A helical surface that mixes leucine, valine and alanine with lysine, arginine and glutamine poses a problem of balance: a binder must shield the nonpolar side chains from water while accommodating their polar neighbours. Here the surface belongs to an acyl-CoA dehydrogenase from a Myxococcales bacterium, possibly a single domain of it, and the binder is a nanobody. All structures and outcomes that follow are computed, and none has been tested by experiment.

The target sequence is: MIGRDTVTQKLAQVLGREAALELVARTMGEAGLETLNTPDDQLRFANALIPLGGLYEAVGRALKIQAILNGGSDDANASRA

The starting nanobody is: EVQLVESGGGLVQPGGSLRLSCAASGRTFSIAIMAWFRQAPGQEREFVAGILVAFDYTLYADSVRGRFTNSRDNSKNTLYLQMNSLRAEDTAVYYCAAMLPPTSPSAEAPEDYNYWGQGTLVTVSS

Here is the predicted structure of the unmutated complex.
Amino acid sequence: MIGRDTVTQKLAQVLGREAALELVARTMGEAGLETLNTPDDQLRFANALIPLGGLYEAVGRALKIQAILNGGSDDANASRA
Amino acid sequence: EVQLVESGGGLVQPGGSLRLSCAASGRTFSIAIMAWFRQAPGQEREFVAGILVAFDYTLYADSVRGRFTNSRDNSKNTLYLQMNSLRAEDTAVYYCAAMLPPTSPSAEAPEDYNYWGQGTLVTVSS
């Protein structure tokens, strides 16, 4: 199950709790997300992390892989039309 | 209080393979990142590969991508580095390292890692 709390807990294991809470809130706001309850939500969240580089890119790519495996649609595929 | 013990180093010919192990013990559930670094004579420690433990996701330095593979045994606190297609420039002492949160930096900076193993020597020579 992917949700905001689960993503935040995983990020906290890397960044610490305060930084994880701030990153999740900022990234959801920038991606226009109200929830992280679906694979598509998680994919949009992940795609917003990747350009930040460093550990944020790594976390974003890990989350992207999980989201795609759970049925999320990659934005690159959506643009092929 | 994390203990890291490397093993698996040795002498190998160019093109050969070696598998390194890093056994972790102690408070291992708090580890954010486990990584391999290497240090050749006269050089600074260089990031080789790391794993984001919570995500089970591996990062590789460009110089080893496609040749080296990180893996973990989920039932053990052991990180493995499979090294294939070895080259002379891979000769180095290889170190296992662990980083604890809340540090939010690059995985590649050795000064951010809290715990280090003793190192294991890999020599690639004909």

Residues are numbered sequentially along each chain, without an antibody numbering scheme. The site comprises two helical stretches of the target, around Lys10 to Leu15 and Leu55 to Gln66. At the start, the binder's CDR2 loop supplies most of the contact: Phe55 bridges both stretches, Tyr57, Leu52 and Leu59 lie against the second, and Ala54 meets the first. Binder Ile33 in CDR1 touches target Leu55, and Pro101 in CDR3 touches target Gln13. Each variant is built on and compared with the baseline, the best design up to that point.

The Leu52Val/Tyr57Thr variant is a far poorer predicted binder. In the baseline, binder Leu52 rests on target Ala58 and Val59, while Tyr57 spans target Ala58, Arg61, Ala62 and Ile65. The variant cannot be placed reliably on the target. Both replacements are shorter and may no longer reach the helix, but their effects cannot be separated.

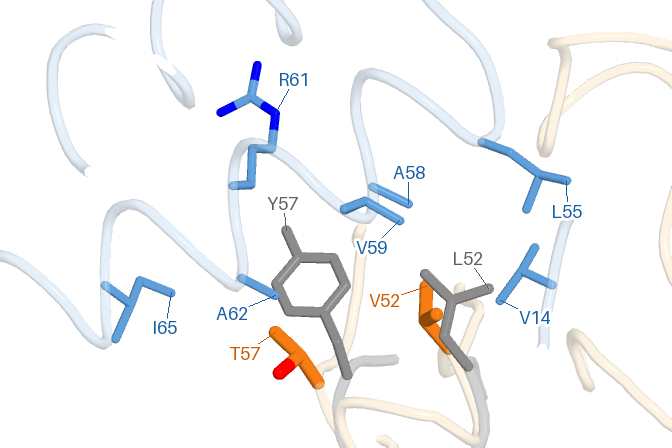
Leu52Val and Tyr57Thr near target Ala58, Val59, Arg61, Ala62 and Ile65, with old side chains in gray, new ones in orange and target residues in blue. Dashes in these pictures mark polar contacts in a single prediction; the text follows the consensus of the predictions, so the two can differ.

With Pro105Glu/Ala107Leu, the modelled interaction gets weaker. Both original CDR3 residues only graze target Leu55, and the variant has no dependable placement. Removing a proline may loosen the loop, but such marginal contacts do not explain the result.

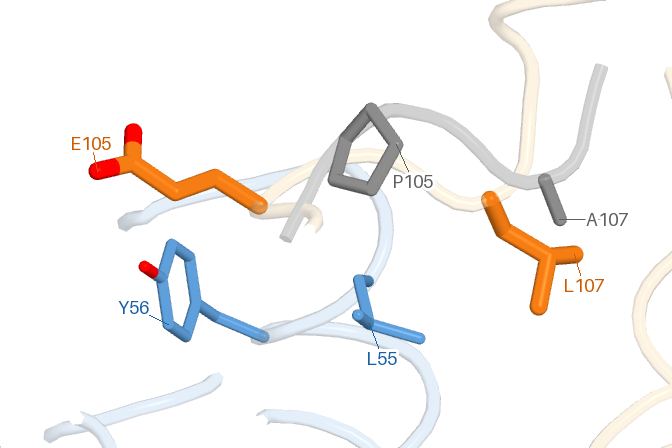
Pro105Glu and Ala107Leu beside target Leu55 and Tyr56.

Ala107Tyr/Glu108Asp comes out ahead in the prediction and becomes the baseline. Where alanine only brushed target Leu55, binder Tyr107 covers target Gly54, Leu55 and Ala58. Glycine and alanine leave room for a flat ring to approach the backbone, which may explain the fit. Binder position 108 has no lasting contact in either form, so tyrosine is the likelier, though unproven, contributor. Binder Pro101 also shifts from target Gln13 to Leu15 and Gly16.

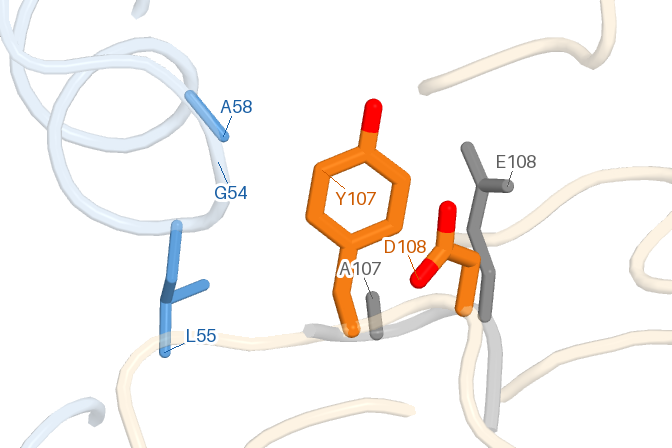
Ala107Tyr and Glu108Asp with target Gly54, Leu55 and Ala58.

Predicted binding is reduced by Ser106Arg/Tyr107Ala. Binder Arg106, like the serine, merely skims target Leu55, while Ala107 gives up the ring's contacts with target Gly54, Leu55 and Ala58. Because Asp108 is still present, this supports the inference that tyrosine supplied the earlier gain, although arginine could carry its own cost.

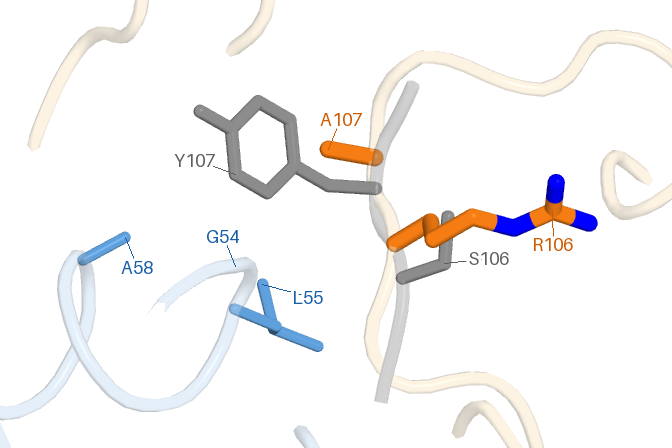
Ser106Arg and Tyr107Ala with target Gly54, Leu55 and Ala58.

Phe55Ile/Pro105Asp leaves predicted binding essentially unchanged and is not carried forward. The binder adopts a different pose. Its Ile55 keeps the phenylalanine's contacts with target Lys10, Ala62, Leu63 and Gln66 and adds a backbone hydrogen bond to Lys10, but loses Val14 and Val59. Binder Asp105 trades the proline's backbone hydrogen bond with target Leu55 for salt bridges to Arg61 and Lys64. Gains and losses may roughly cancel.

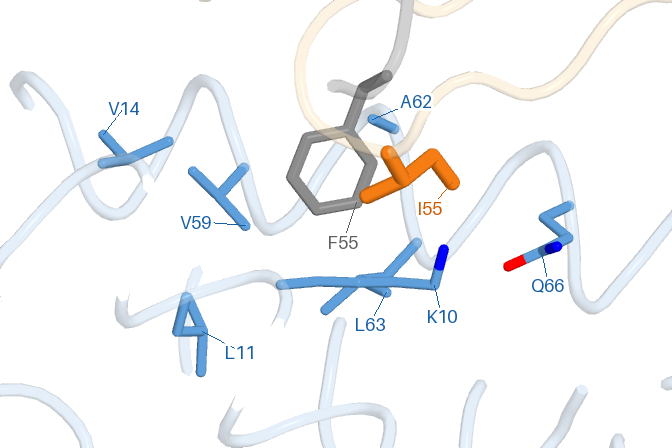
Phe55Ile among target Lys10, Val14, Val59, Ala62, Leu63 and Gln66.

The pair Phe55Tyr/Ser106Pro is predicted to be harmless, without displacing the baseline. Binder Tyr55 still lies against target Lys10, Val14, Val59 and Ala62, though no longer Leu63 or Gln66, and Pro106 loses the serine's faint contact with target Leu55. Retaining a ring probably preserves the main packing between the helices.

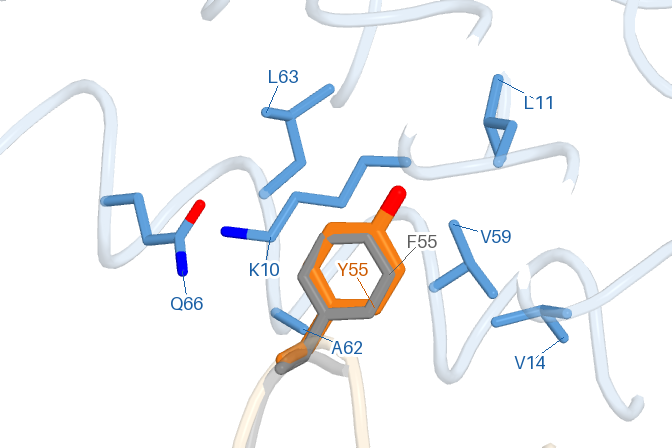
Phe55Tyr among target Lys10, Val14, Val59, Ala62, Leu63 and Gln66.

Tyr57Asp/Ser106Glu gives a poorer predicted binder. Binder Tyr57 lay along target Arg61, Ala62 and Ile65, whereas neither new acid holds a steady contact. Aspartate forms no salt bridge despite the nearby arginine, suggesting that this spot rewards coverage of nonpolar surface more than an opposite charge.

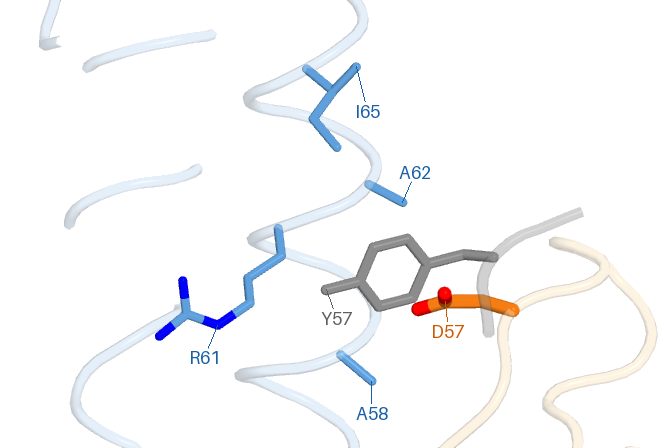
Tyr57Asp near target Ala58, Arg61, Ala62 and Ile65.

Under Phe55Leu/Tyr107Lys, the modelled interaction gets much weaker, and no trustworthy pose emerges. The binder loses both the ring bridging target Val14 and Val59 and the ring covering target Gly54 to Ala58. Since isoleucine was tolerated at binder position 55, a flexible, charged lysine at 107 is the stronger suspect, although leucine may contribute.

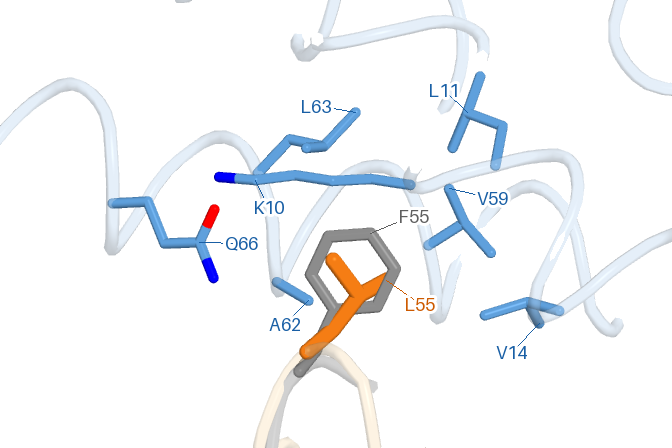
Phe55Leu among target Lys10, Val14, Val59, Ala62, Leu63 and Gln66.

Ala32Gln/Tyr57Val falls far behind in the prediction. In the baseline, binder Ala32 in CDR1 touches target Val14 and Tyr57 reaches Arg61, Ala62 and Ile65; the variant's position is too uncertain to read contacts from. Glutamine may crowd its neighbourhood, and valine may be too short to replace the ring.

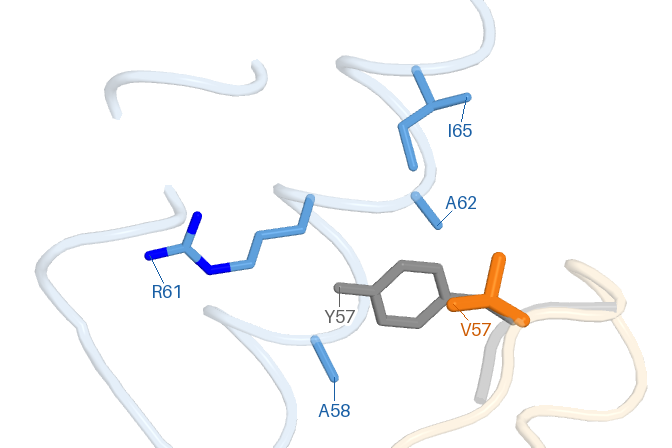
Tyr57Val near target Ala58, Arg61, Ala62 and Ile65.

Pro101Leu/Tyr107His is predicted to be very harmful. Binder Pro101 sat against target Leu15 and Gly16, which leucine only grazes. His107 retains target Leu55 but loses Gly54 and Ala58. The smaller, more polar ring covers less surface, and removing proline may also alter the shape of CDR3.

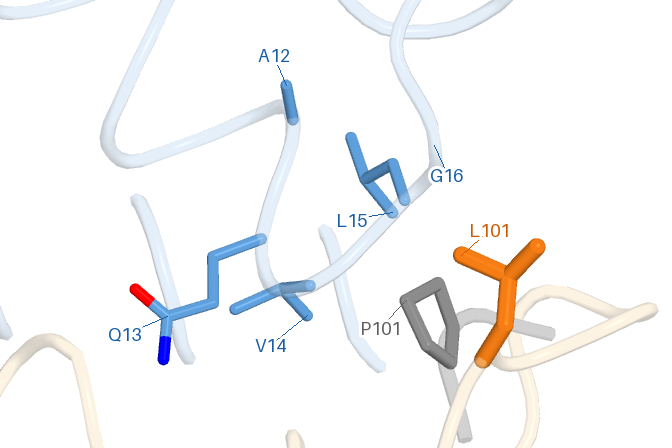
Pro101Leu beside target Val14, Leu15 and Gly16.

Predicted binding drops sharply with Ala54Asp/Tyr57Glu, for which no reliable complex is obtained. Binder Ala54 had a backbone hydrogen bond to target Lys10 and touched Gln13, while Tyr57 covered target Arg61, Ala62 and Ile65. Although both acids replace residues near positive charges, stripping water from carboxylates may cost more than any pairing returns.

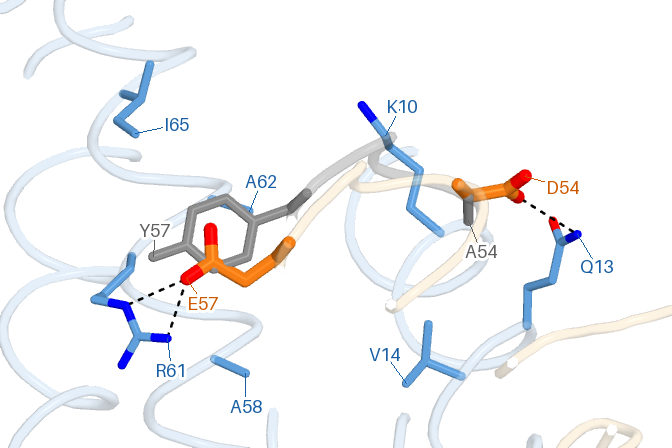
Ala54Asp and Tyr57Glu near target Lys10, Gln13, Arg61, Ala62 and Ile65.

The Phe55Asn/Pro101Val variant is a much poorer predicted binder and likewise lacks a credible pose. A small polar amide seems ill suited to the surface of target Val14, Val59, Ala62 and Leu63 that phenylalanine occupied. The binder also loses the proline beside target Leu15 and Gly16, so either change could be responsible.

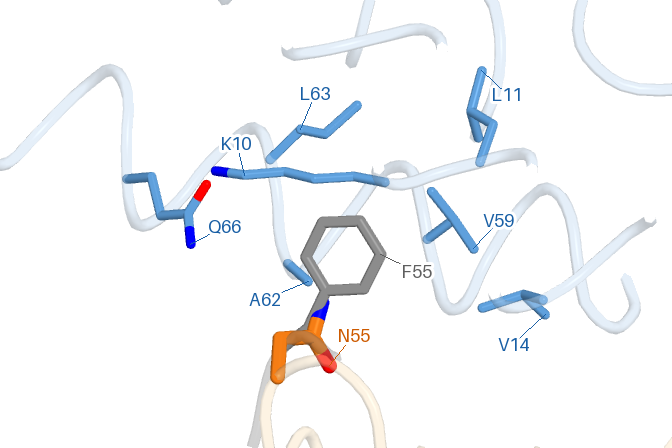
Phe55Asn among target Lys10, Val14, Val59, Ala62, Leu63 and Gln66.

Pro101Gly/Tyr107Val comes out behind in the prediction. Binder Gly101 leaves target Leu15 and Gly16 and only skims Gln13 and Val14. Val107 keeps just a trace of the tyrosine's contact with target Leu55, and none with Gly54 or Ala58. Both changes remove packing surface, and glycine probably makes the loop more flexible.

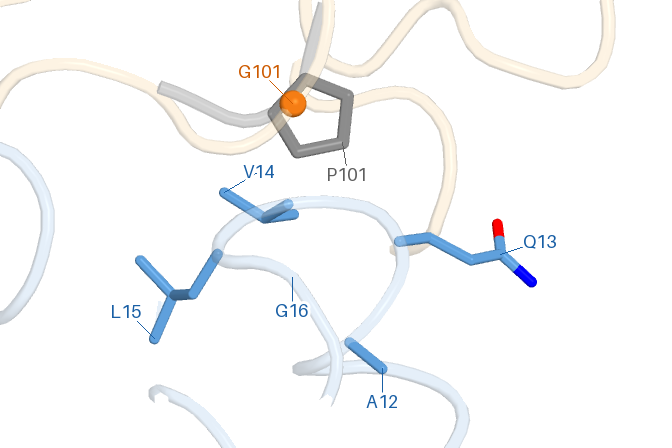
Pro101Gly beside target Gln13, Val14, Leu15 and Gly16.

With Met99Ile/Thr103Val, predicted binding is improved, and both changes enter the baseline. Binder Thr103 had no steady contact, whereas Val103 nestles against target Val14 and Leu55 and forms a backbone-to-backbone hydrogen bond with Val14. Exchanging a hydroxyl for a methyl preserves shape while plausibly suiting these nonpolar neighbours. Binder residue 99 has no stable target contact before or after, though an indirect effect on CDR3 remains possible.

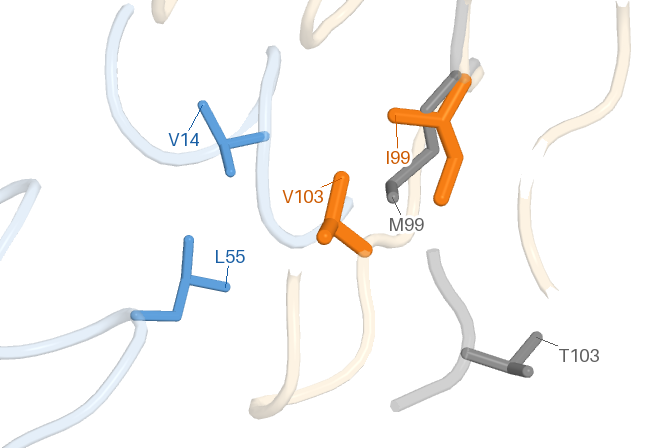
Met99Ile and Thr103Val with target Val14 and Leu55, the old binder laid onto the new pose.

The modelled interaction weakens with Tyr57Arg/Pro102Met. Binder Arg57 retains only target Ala62 from the tyrosine's broad footprint and brings a like charge near target Arg61. Binder Met102 exchanges the proline's contact with target Leu15 for a backbone hydrogen bond to Val14, but Val103 loses its own, so that bond is effectively just relocated.

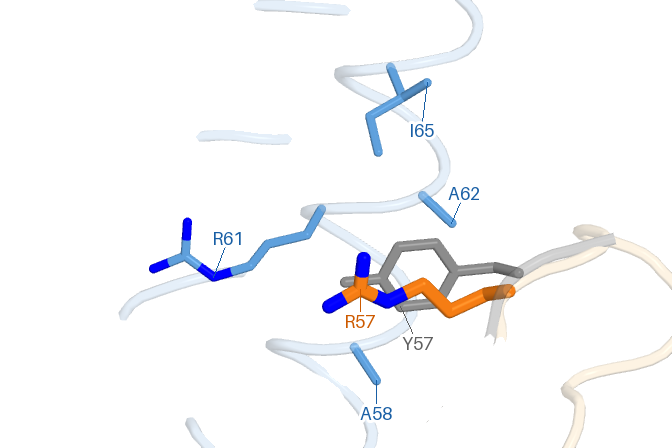
Tyr57Arg near target Ala58, Arg61, Ala62 and Ile65.

Tyr57Ile/Ser104Asn is predicted to be harmful. Binder Ile57 touches target Ala58, Val59 and Ala62 but misses Arg61 and Ile65, and binder Leu52 loses its hold on target Ala58 and Val59. Binder position 104 only brushes target Leu55 in either form. Nonpolar character alone therefore seems insufficient at 57 without the ring's reach.

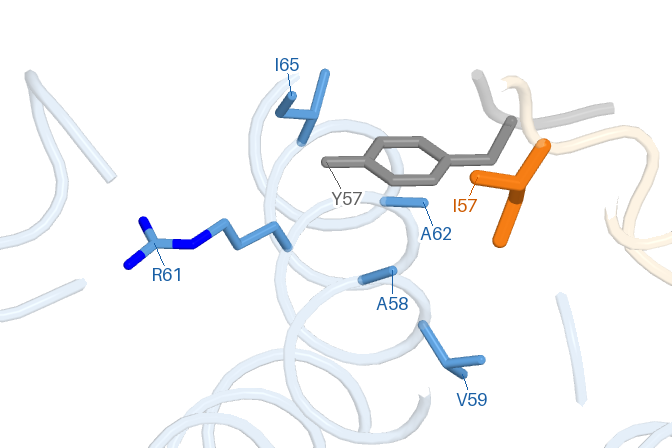
Tyr57Ile near target Ala58, Val59, Arg61, Ala62 and Ile65.

Ala54Ser/Leu59Tyr greatly reduces predicted binding. Binder Ser54 still touches target Gln13 but lacks the backbone hydrogen bond to Lys10, and binder Tyr59 loses the leucine's contact with target Ala58. Added polarity or bulk may disturb how CDR2 sits, though these modest losses do not fully explain so large a decline.

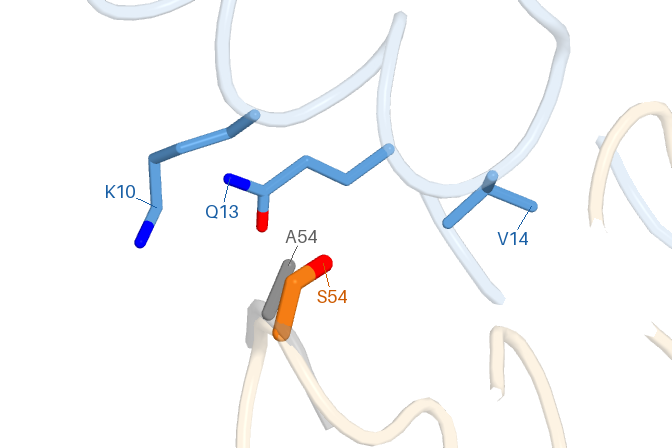
Ala54Ser beside target Lys10, Gln13 and Val14.

The combination Ala32Gly/Pro101Leu comes out far behind in the prediction. Binder residue 32 remains marginal, while Leu101 meets target Leu15 in place of the proline's Gln13 and Val14. Binder Val103 also loses its hydrogen bond with target Val14 and its contact with Leu55, consistent with proline holding this part of CDR3 in position.

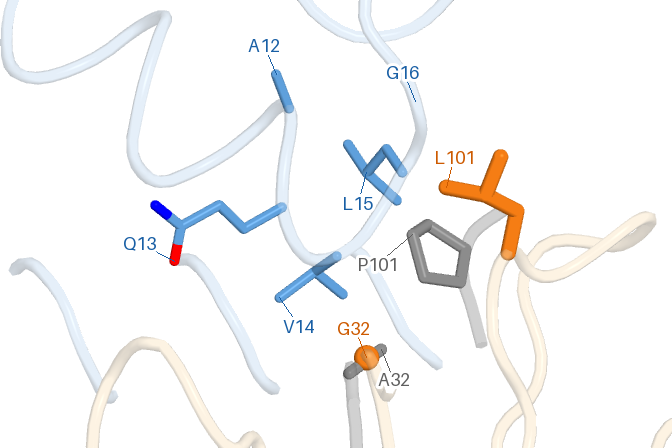
Ala32Gly and Pro101Leu near target Gln13, Val14 and Leu15.

Ala54Val/Pro105Asp yields a better predicted binder and becomes the baseline. Binder Val54 lies against both target Lys10 and Gln13, replacing the alanine's backbone hydrogen bond to Lys10 with packing that may exploit the lysine's hydrocarbon stem. Binder Asp105 keeps the backbone hydrogen bond with target Leu55, without the salt bridges seen earlier. Binder Tyr107 regains target Ala58, while Leu52 and Phe55 lose target Val14. Neither change can be credited alone.

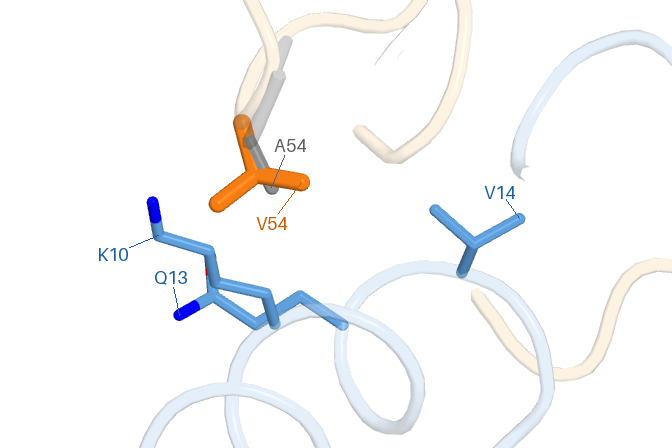
Ala54Val beside target Lys10, Gln13 and Val14.

This design, carrying Ala54Val/Met99Ile/Thr103Val/Pro105Asp/Ala107Tyr/Glu108Asp, is the best overall. It is a far better predicted binder than the starting nanobody, and its interface is modelled with confidence.

Its sequence is: EVQLVESGGGLVQPGGSLRLSCAASGRTFSIAIMAWFRQAPGQEREFVAGILVVFDYTLYADSVRGRFTNSRDNSKNTLYLQMNSLRAEDTAVYYCAAILPPVSDSYDAPEDYNYWGQGTLVTVSS

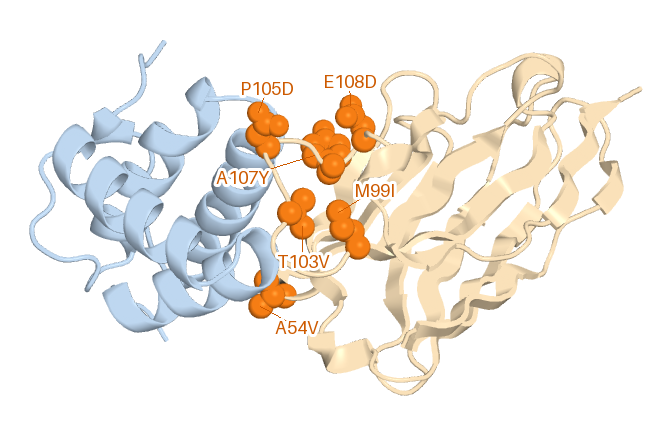
The whole final complex, with the target in pale blue, the binder in pale orange and side chains that differ from the start as orange spheres.

The predictions favor broad, mostly nonpolar coverage of both target helices, with the caveat that every change was tested in a pair. In CDR2, binder position 55 suits a large hydrophobic residue against target Lys10, Val59, Ala62 and Leu63: phenylalanine is retained, and tyrosine and isoleucine appear tolerable. Position 57 favors tyrosine across target Arg61, Ala62 and Ile65, as every variant replacing it fares worse. Leucines at binder positions 52 and 59 flank target Ala58, and a compact nonpolar residue at 54 suits target Lys10 and Gln13.

In CDR3, the models favor proline at 101, valine at 103 between target Val14 and Leu55, and tyrosine at 107 over target Gly54, Leu55 and Ala58. Binder positions 103 and 105 add backbone hydrogen bonds, with either proline or aspartate serving at 105. The changes to avoid, on this computed evidence, are shrinking or charging the two tyrosines, removing Pro101, and placing small polar residues at binder positions 54 or 55. A nearby lysine or arginine on the target is not in itself a reason to trade packing for an acid.